The target is a DNA ligase D 3'-phosphoesterase domain-containing protein from Actinomycetota.

Target sequence: MPRYVIQLHQARSLHYDFRLEVDGVLRSWAVPKGPSEDPAEKRLAVQVPDHSLAHGDYEGPNVEIWDRGTYASLTDGSFAAALDNGHASFTLDGERLQGDWTLHRTSDGEKPQWLLIKKRA

Starting nanobody, numbered sequentially along the chain: QVQLQESGGGLVQPGGSLRLSCAASGLTYTPRFMSWYRQAPGKERELVATTGSSGSRAQYADSVKGRFTISRDNAKNTVSLQMNSLKPEDTAVYYCNLEIRISGRYKSYWGQGTQVTVSS

Folding the sequences together gives this model.
Amino acid sequence: MPRYVIQLHQARSLHYDFRLEVDGVLRSWAVPKGPSEDPAEKRLAVQVPDHSLAHGDYEGPNVEIWDRGTYASLTDGSFAAALDNGHASFTLDGERLQGDWTLHRTSDGEKPQWLLIKKRA
Amino acid sequence: QVQLQESGGGLVQPGGSLRLSCAASGLTYTPRFMSWYRQAPGKERELVATTGSSGSRAQYADSVKGRFTISRDNAKNTVSLQMNSLKPEDTAVYYCNLEIRISGRYKSYWGQGTQVTVSS
């Protein structure tokens, strides 16, 4: 099962780094308010550069692992292609988060903006 | 049974200070995270400050960084929030939160909340 990790990171601002293992790297989003389990809440997720798989285990003075686990794709075909097309659904099975989620891209550019949304059961 | 008792809320003028405290009883495990959240009327609950057990420093919402300080005392099972330079936008119910890792899952415990009102 591919993994996910959420790291709580205090840089210039406090944010959550949401990372999914895809094709040997961690595809990554900065989520300023963190994920919400309320399906009505659509949380901003700003795409950031991919990270190495080893980075998902990192903890340091300003970084703590907030959640970790595995995920399963809910998309037909390639999950990487779904992310590239700006809409991907998946199931989380983690220490904190469970259930079905969606990442949906809302703007392109150097720092694409997405929404991270908990799907209704 | 885990119980959280909060204290220290109240009415204060802008620029003033308050110290919130939360005492936990009935713990069988050391909490992974001890945190303060707040909720203003009509807004979602937001993380204010958190401190973990993994050696990381305390972390703060941008709106309170430099003004608020979280501290925890594991021997007494307490978490405190020193709030300085208070502003009207800090008005909210403040909630103590503990998160304990049990069998690969987190259990979250909440206090009843304490009102903080910053008003001239």
């Amino acid at each position: 099962m591919p993994r996910y990790v959420i790291q709580l990171h205090q840089a210039r601002s406090l944010h959550y780094d949401f990372r999914l293992e895809v094709d040997g790297v961690l595809r990554s989003w900065a989520v300023p308010k963190g994920p919400s389990e309320d399906p009505a809440e659509k949380r901003l997720a700003v795409q950031v550069p991919d990270h190495s798989l080893a980075h998902g285990d990192y903890e340091g003075p300003n970084v703590e692992i907030w959640d970790r686990g595995t995920y399963a794709s809910l998309t037909d075909g390639s999950f990487a292609a779904a992310l590239d097309n700006g809409h991907a659904s998946f199931t989380l099975d983690g220490e904190r988060l469970q259930g079905d989620w969606t990442l949906h891209r809302t703007s392109d550019g150097e720092k694409p903006q997405w929404l991270l949304i908990k799907k209704r059961a | 049974q885990v119980q959280l008792q909060e204290s220290g809320g109240g009415l204060v003028q802008p620029g003033g200070s308050l110290r919130l405290s939360c005492a936990a009883s009935g713990l069988t495990y050391t909490p992974r995270f001890m945190s303060w959240y707040r909720q203003a009327p009509g807004k979602e609950r937001e993380l204010v400050a958190t401190t973990g057990s993994s050696g990381s420093r305390a972390q703060y919402a941008d709106s309170v960084k430099g003004r608020f300080t979280i501290s925890r005392d594991n021997a007494k099972n307490t978490v405190s929030l020193q709030m300085n330079s208070l502003k009207p936008e800090d008005t909210a119910v403040y909630y103590c939160n503990l998160e304990i890792r049990i069998s690969g899952r987190y259990k979250s415990y909440w206090g009843q909340g304490t009102q903080v009102t910053v008003s001239s």

All structures here, and all judgments of binding, come from computation rather than measurement.

The first design carries Y106Q in the binder's CDR3, where the tyrosine rests against the target's E95 and R96 and shares a backbone hydrogen bond with E95. Computed binding goes down relative to the starting nanobody. The variant has no reliable pose, so its contacts cannot be read, though the broad aromatic ring may supply packing that glutamine cannot.

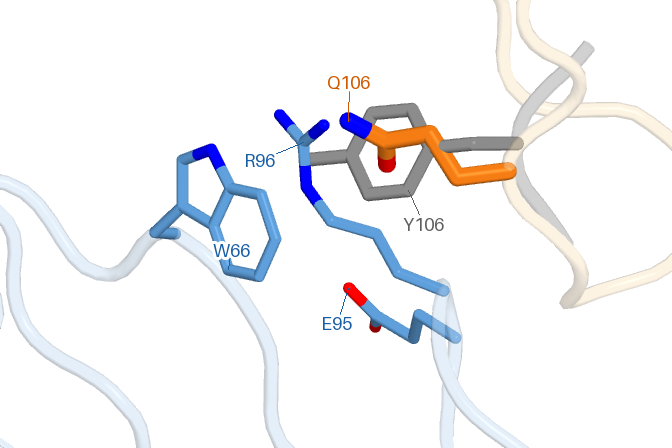
Y106Q near the target's W66, E95 and R96, with the old side chain in gray, the new one in orange and target residues in blue. Dashes in these pictures mark polar contacts in a single prediction; only those that persist from model to model count as bonds in the text.

R105N changes the neighboring CDR3 residue, an arginine that forms a salt bridge with the target's D93, hydrogen bonds to the backbone of G94 and lies against Q98. The predicted effect is negative, and the starting nanobody remains the current lead. Again the binder cannot be placed with confidence. Asparagine is short and neutral, so it probably lacks both the reach and the charge to engage D93.

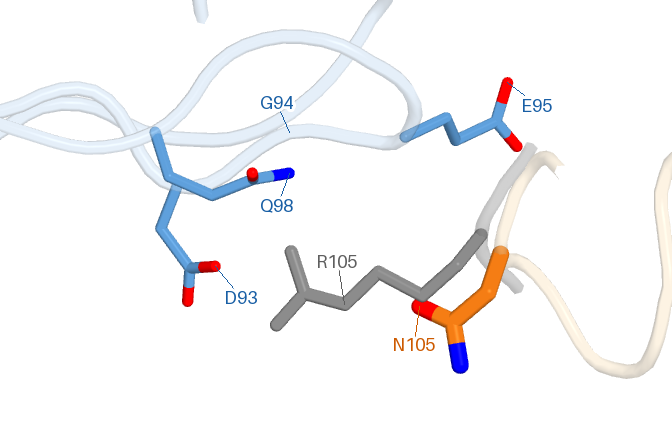
R105N laid onto the earlier design's pose, with the target's D93, G94, E95 and Q98.

In CDR2, S56G removes a serine side chain that only grazes the target's P61. Predicted affinity is higher, and this design becomes the current lead. The glycine makes only faint contact with the target's G60, P61 and E64, so no new bond explains the gain. Its small size and backbone freedom may let CDR2 settle more comfortably against this target loop.

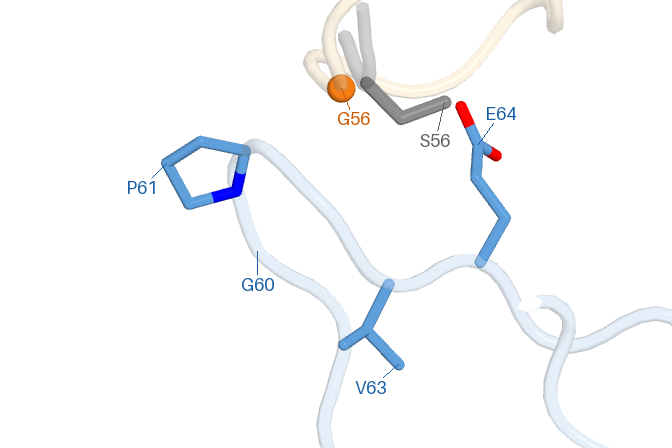
S56G beside the target's G60, P61, V63 and E64.

The next design adds T50I, also in CDR2, where the threonine is scarcely in contact with the target's L8. The modelled interface improves greatly, and the mutation joins S56G in the current lead. Isoleucine packs against L8, a strand residue. Like threonine it is branched close to the backbone, but it is larger and has no hydroxyl, which likely makes it a better partner for a hydrophobic leucine.

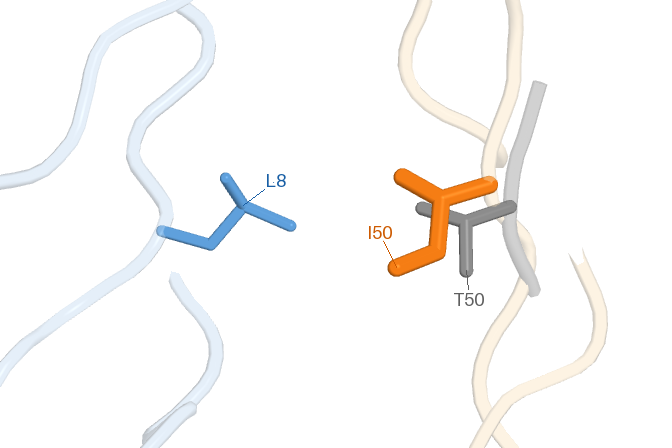
T50I and the target's L8.

Q59N shortens a CDR2 glutamine that lies against the target's L8, Q10 and L14 and, in the current lead, hydrogen bonds to the backbone of Q10. This mutation is predicted to be harmful and is not kept. Asparagine touches the same residues but loses the hydrogen bond. The binder's D62 gains a hydrogen bond to the target's S13, while its S54 and R57 lose theirs to the target's E64 and P61. A shorter polar side chain probably fills this partly hydrophobic site less well.

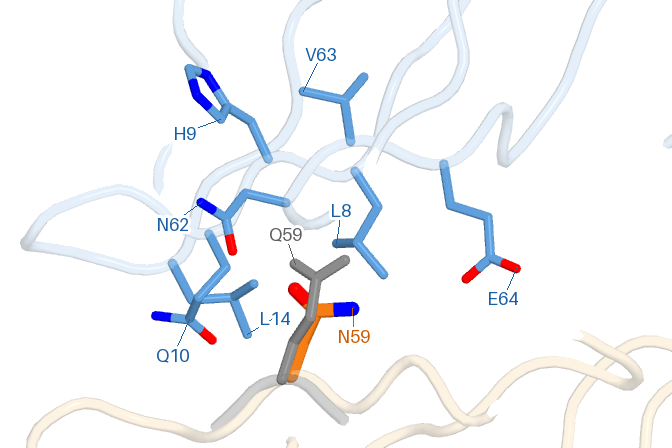
Q59N among the target's L8, Q10, L14, N62 and V63.

With G56D, aspartate replaces the binder glycine that brushes the target's G60, P61 and E64. Predicted affinity is lower, so glycine stays. The aspartate finds no lasting partner. The binder's R57 gains a salt bridge with the target's E64 but gives up its backbone hydrogen bond with P61, and the binder's S54 lets go of E64. The pattern suggests that a side chain here shifts how CDR2 sits.

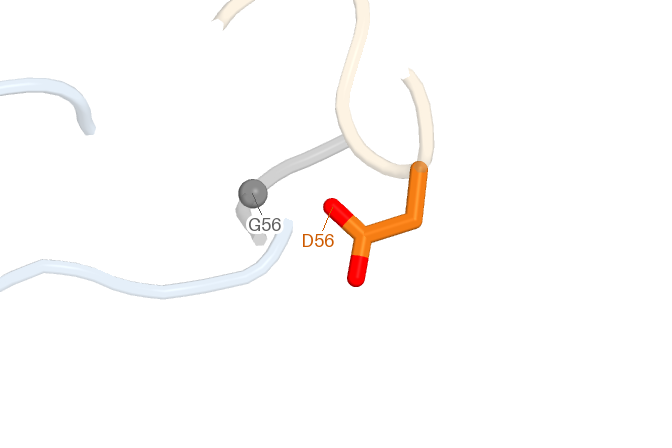
G56D, with the old binder laid onto the new pose and no target residue near enough to draw.

F33P alters CDR1. The phenylalanine, which touched the target's R96 in the starting design, packs against E64 and W66 in the current lead. Computed binding goes down sharply, and the design is set aside. No dependable pose emerges. Proline removes the aromatic ring and also constrains the backbone, and either change could be responsible.

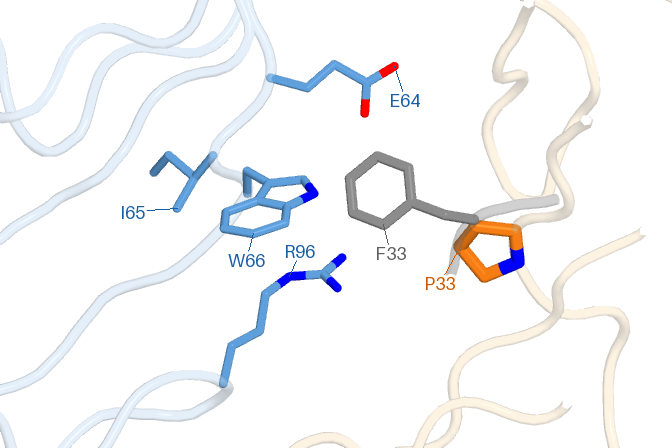
F33P laid onto the earlier design's pose, with the target's E64, I65, W66 and R96.

S54Y puts a large ring in place of the CDR2 serine that hydrogen bonds to the target's E64. The modelled interface deteriorates, leaving the current lead unchanged. Tyrosine makes no stable contact with the target. The binder also loses the packing of F33 on the target's E64 and the hydrogen bonds from R57 and Q59 to the backbone of the target's P61 and Q10. Tyrosine has a hydroxyl too, but probably holds it too far out to stand in for serine's.

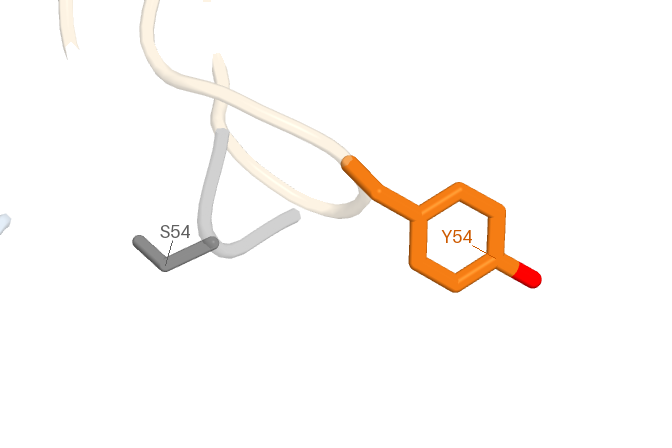
S54Y, with the old binder laid onto the new pose and no target residue within drawing range.

R105N now appears on the lead containing T50I+S56G, where the arginine still engages the target's D93, G94 and Q98. The predicted effect is strongly negative, and arginine is retained. As before, the pose is too uncertain to interpret. The gains in CDR2 apparently cannot make up for losing this charged CDR3 contact.

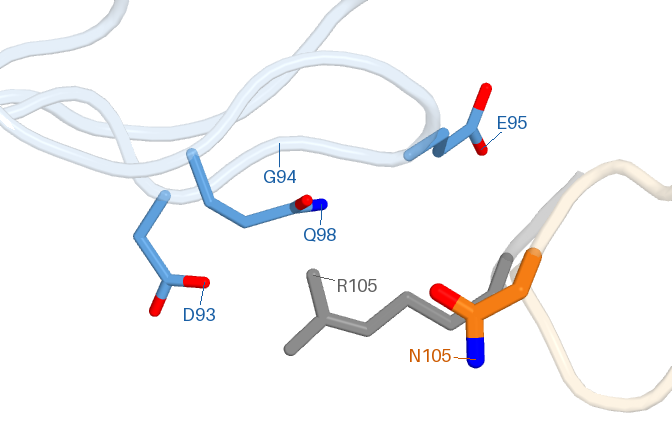
R105N with the target's D93, G94, E95 and Q98.

R32G strips the side chain from a CDR1 arginine that forms salt bridges with the target's E59 and E64. Predicted affinity is much lower, and the mutation is dropped. The model gives no trustworthy placement for this variant. One positive side chain pairing with two glutamates is plausibly an anchor for the binder, and glycine offers nothing in its place.

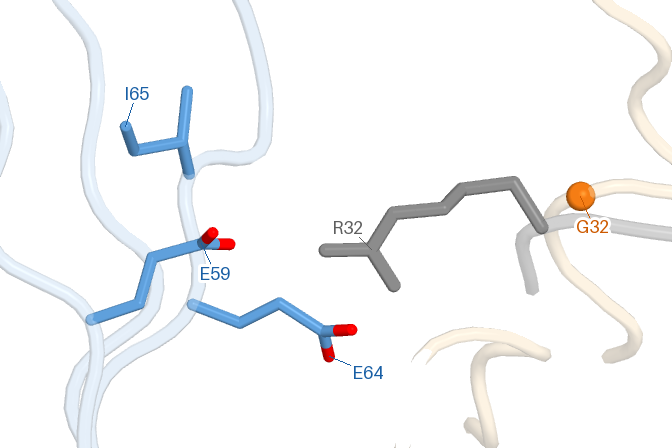
R32G near the target's E59, E64 and I65.

Q59M exchanges the CDR2 glutamine, with its packing on the target's L8, Q10 and L14 and its hydrogen bond to the Q10 backbone, for methionine. Computed binding goes up by a wide margin, making T50I+S56G+Q59M the current lead. Methionine keeps that packing and extends it to the target's N62 and V63, while the binder's D62 gains a hydrogen bond to the target's S13. That bond also appeared with asparagine, so it is unlikely to explain the gain alone. Both replacements give up glutamine's hydrogen bond, and the likely difference is that a long, flexible, nonpolar chain fills the space among L8, L14 and V63.

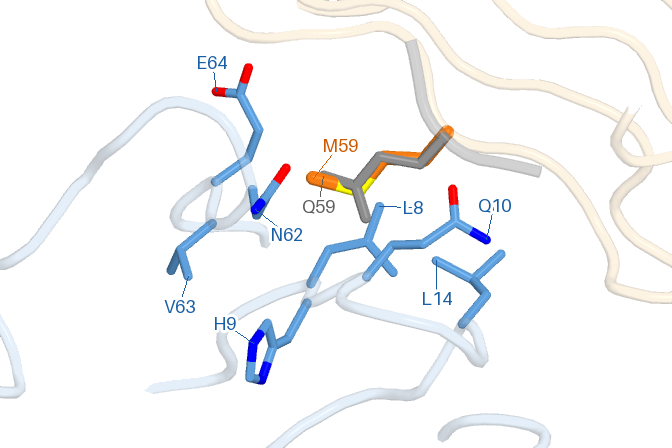
Q59M among the target's L8, Q10, L14, N62 and V63.

Y106P places proline at the CDR3 position where tyrosine lies on the target's E95 and R96 and bonds to the E95 backbone. It is predicted to be very harmful and is not carried forward. Proline still touches both residues, but the backbone hydrogen bond is gone, perhaps because proline has no amide hydrogen to donate. In the binder's framework, D62 loses its hydrogen bonds to the target's S13 and L14, and K65 its packing on the target's Q10. New contacts from the binder's R32 and L47 to the target's I65 and L14, respectively, suggest that the whole binder shifts.

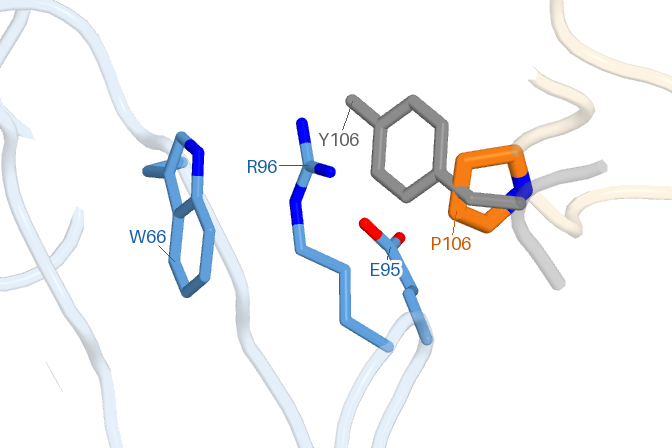
Y106P beside the target's W66, E95 and R96.

F33L swaps the CDR1 ring that rests on the target's E64 and W66 for a smaller hydrophobic side chain. The modelled interface deteriorates badly, so phenylalanine stays. Leucine reaches E64 but not W66. The binder's R57 also loses its hydrogen bonds to the target's P61 and N62, and its D62 the one to S13. Taken with the proline result, this suggests that the site needs a large aromatic surface able to meet the tryptophan.

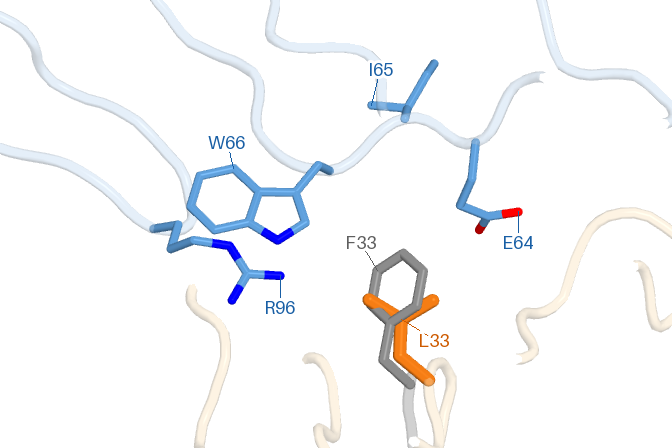
F33L with the target's E64, I65, W66 and R96.

R32E reverses the charge of the CDR1 residue that bridges the target's E59 and E64. Computed binding goes down steeply, and the current lead stands. The new glutamate holds no steady contact, and the binder's F33, R57 and D62 lose contacts with the target's W66, N62 and S13, respectively. Repulsion from the acidic pair probably contributes, but glycine also fared very poorly, so the loss of the positive side chain may be the main cost.

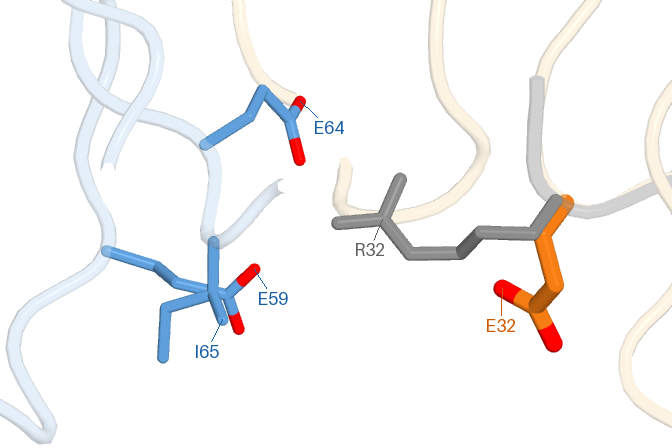
R32E near the target's E59, E64 and I65.

G56N puts a neutral amide on the CDR2 glycine that skims the target's G60, P61 and E64. The predicted effect is negative, and the design is not adopted. Like aspartate, asparagine has no consistent partner. The binder's R57 trades its hydrogen bonds with the target's P61 and N62 for one to the G60 backbone and a salt bridge with E64, and the binder's S54 again loses E64. Since serine, aspartate and asparagine all trail glycine, the trouble probably lies in having a side chain here, more than in its charge.

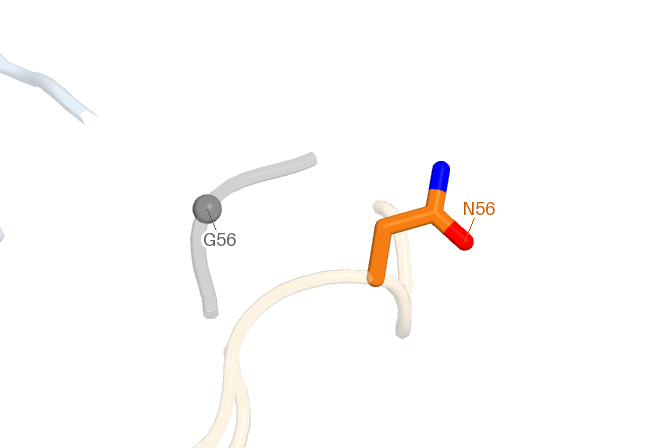
G56N, with the old binder laid onto the new pose and no target residue close enough to show.

Y106Q returns on the current lead, whose tyrosine has the same packing on the target's E95 and R96 and the same backbone bond to E95. Predicted affinity is lower, and tyrosine is kept. This time the contacts can be read: glutamine preserves the backbone bond and the packing on E95, and hydrogen bonds to the target's R96 and the backbone of W66. The binder's R32 gains a bond to the target's I65 backbone, while its R57 loses the one to N62. The added hydrogen bonds do not seem to replace a ring lying against R96, although the retained backbone bond may explain why glutamine costs less than proline.

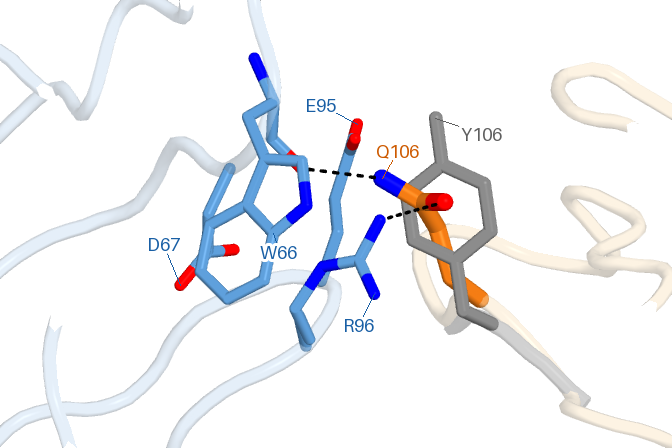
Y106Q with the target's W66, D67, E95 and R96.

S54I replaces the CDR2 serine, and its hydrogen bond to the target's E64, with a branched hydrophobic residue. The mutation is predicted to be harmful and is left out. Isoleucine makes no persistent contact, and the binder loses the hydrogen bonds from R57 to the target's P61 and N62 and from D62 to the target's S13. As with tyrosine, the likely explanation is that this position suits a small hydrogen bond donor.

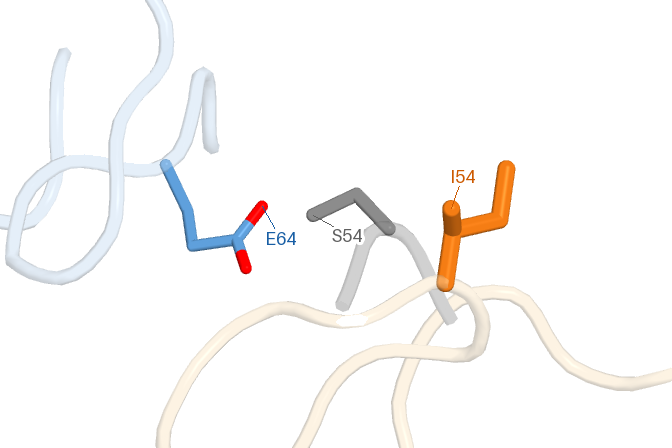
S54I and the target's E64.

The best design overall is T50I+S56G+Q59M, with a confidently modelled interface and predicted affinity far higher than that of the starting nanobody.

Its sequence: QVQLQESGGGLVQPGGSLRLSCAASGLTYTPRFMSWYRQAPGKERELVAITGSSGGRAMYADSVKGRFTISRDNAKNTVSLQMNSLKPEDTAVYYCNLEIRISGRYKSYWGQGTQVTVSS

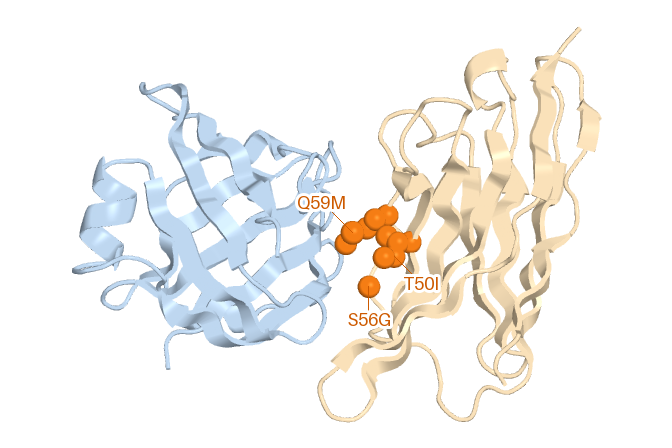
The whole final complex, with the target in pale blue, the binder in pale orange and the side chains that differ from the start as orange spheres.

Against this target, the predictions favor nonpolar packing around its L8, L14 and V63, supplied by binder I50 on L8 and the long, flexible M59 across all three. The target's acidic sites call for long, positive side chains: binder R32 for E59 and E64, and R105 for D93. Aromatic rings are preferred at binder position 33, against the target's E64 and W66, and at 106, against E95 and R96, where the backbone hydrogen bond is also worth preserving. Beside the target's G60 to E64 stretch, small residues do best, with serine at binder position 54 and glycine at 56. The binder's E99 and R101 pair with the target's R96 and E95, and its R57 and framework residues add further contacts, but none of these was mutated, so their importance is untested. The predictions argue against bulk at binder positions 54 and 56, a short polar residue at 59, removing the positive charge at 32 or 105, and giving up the ring at 33 or 106, even in exchange for extra hydrogen bonds at 106.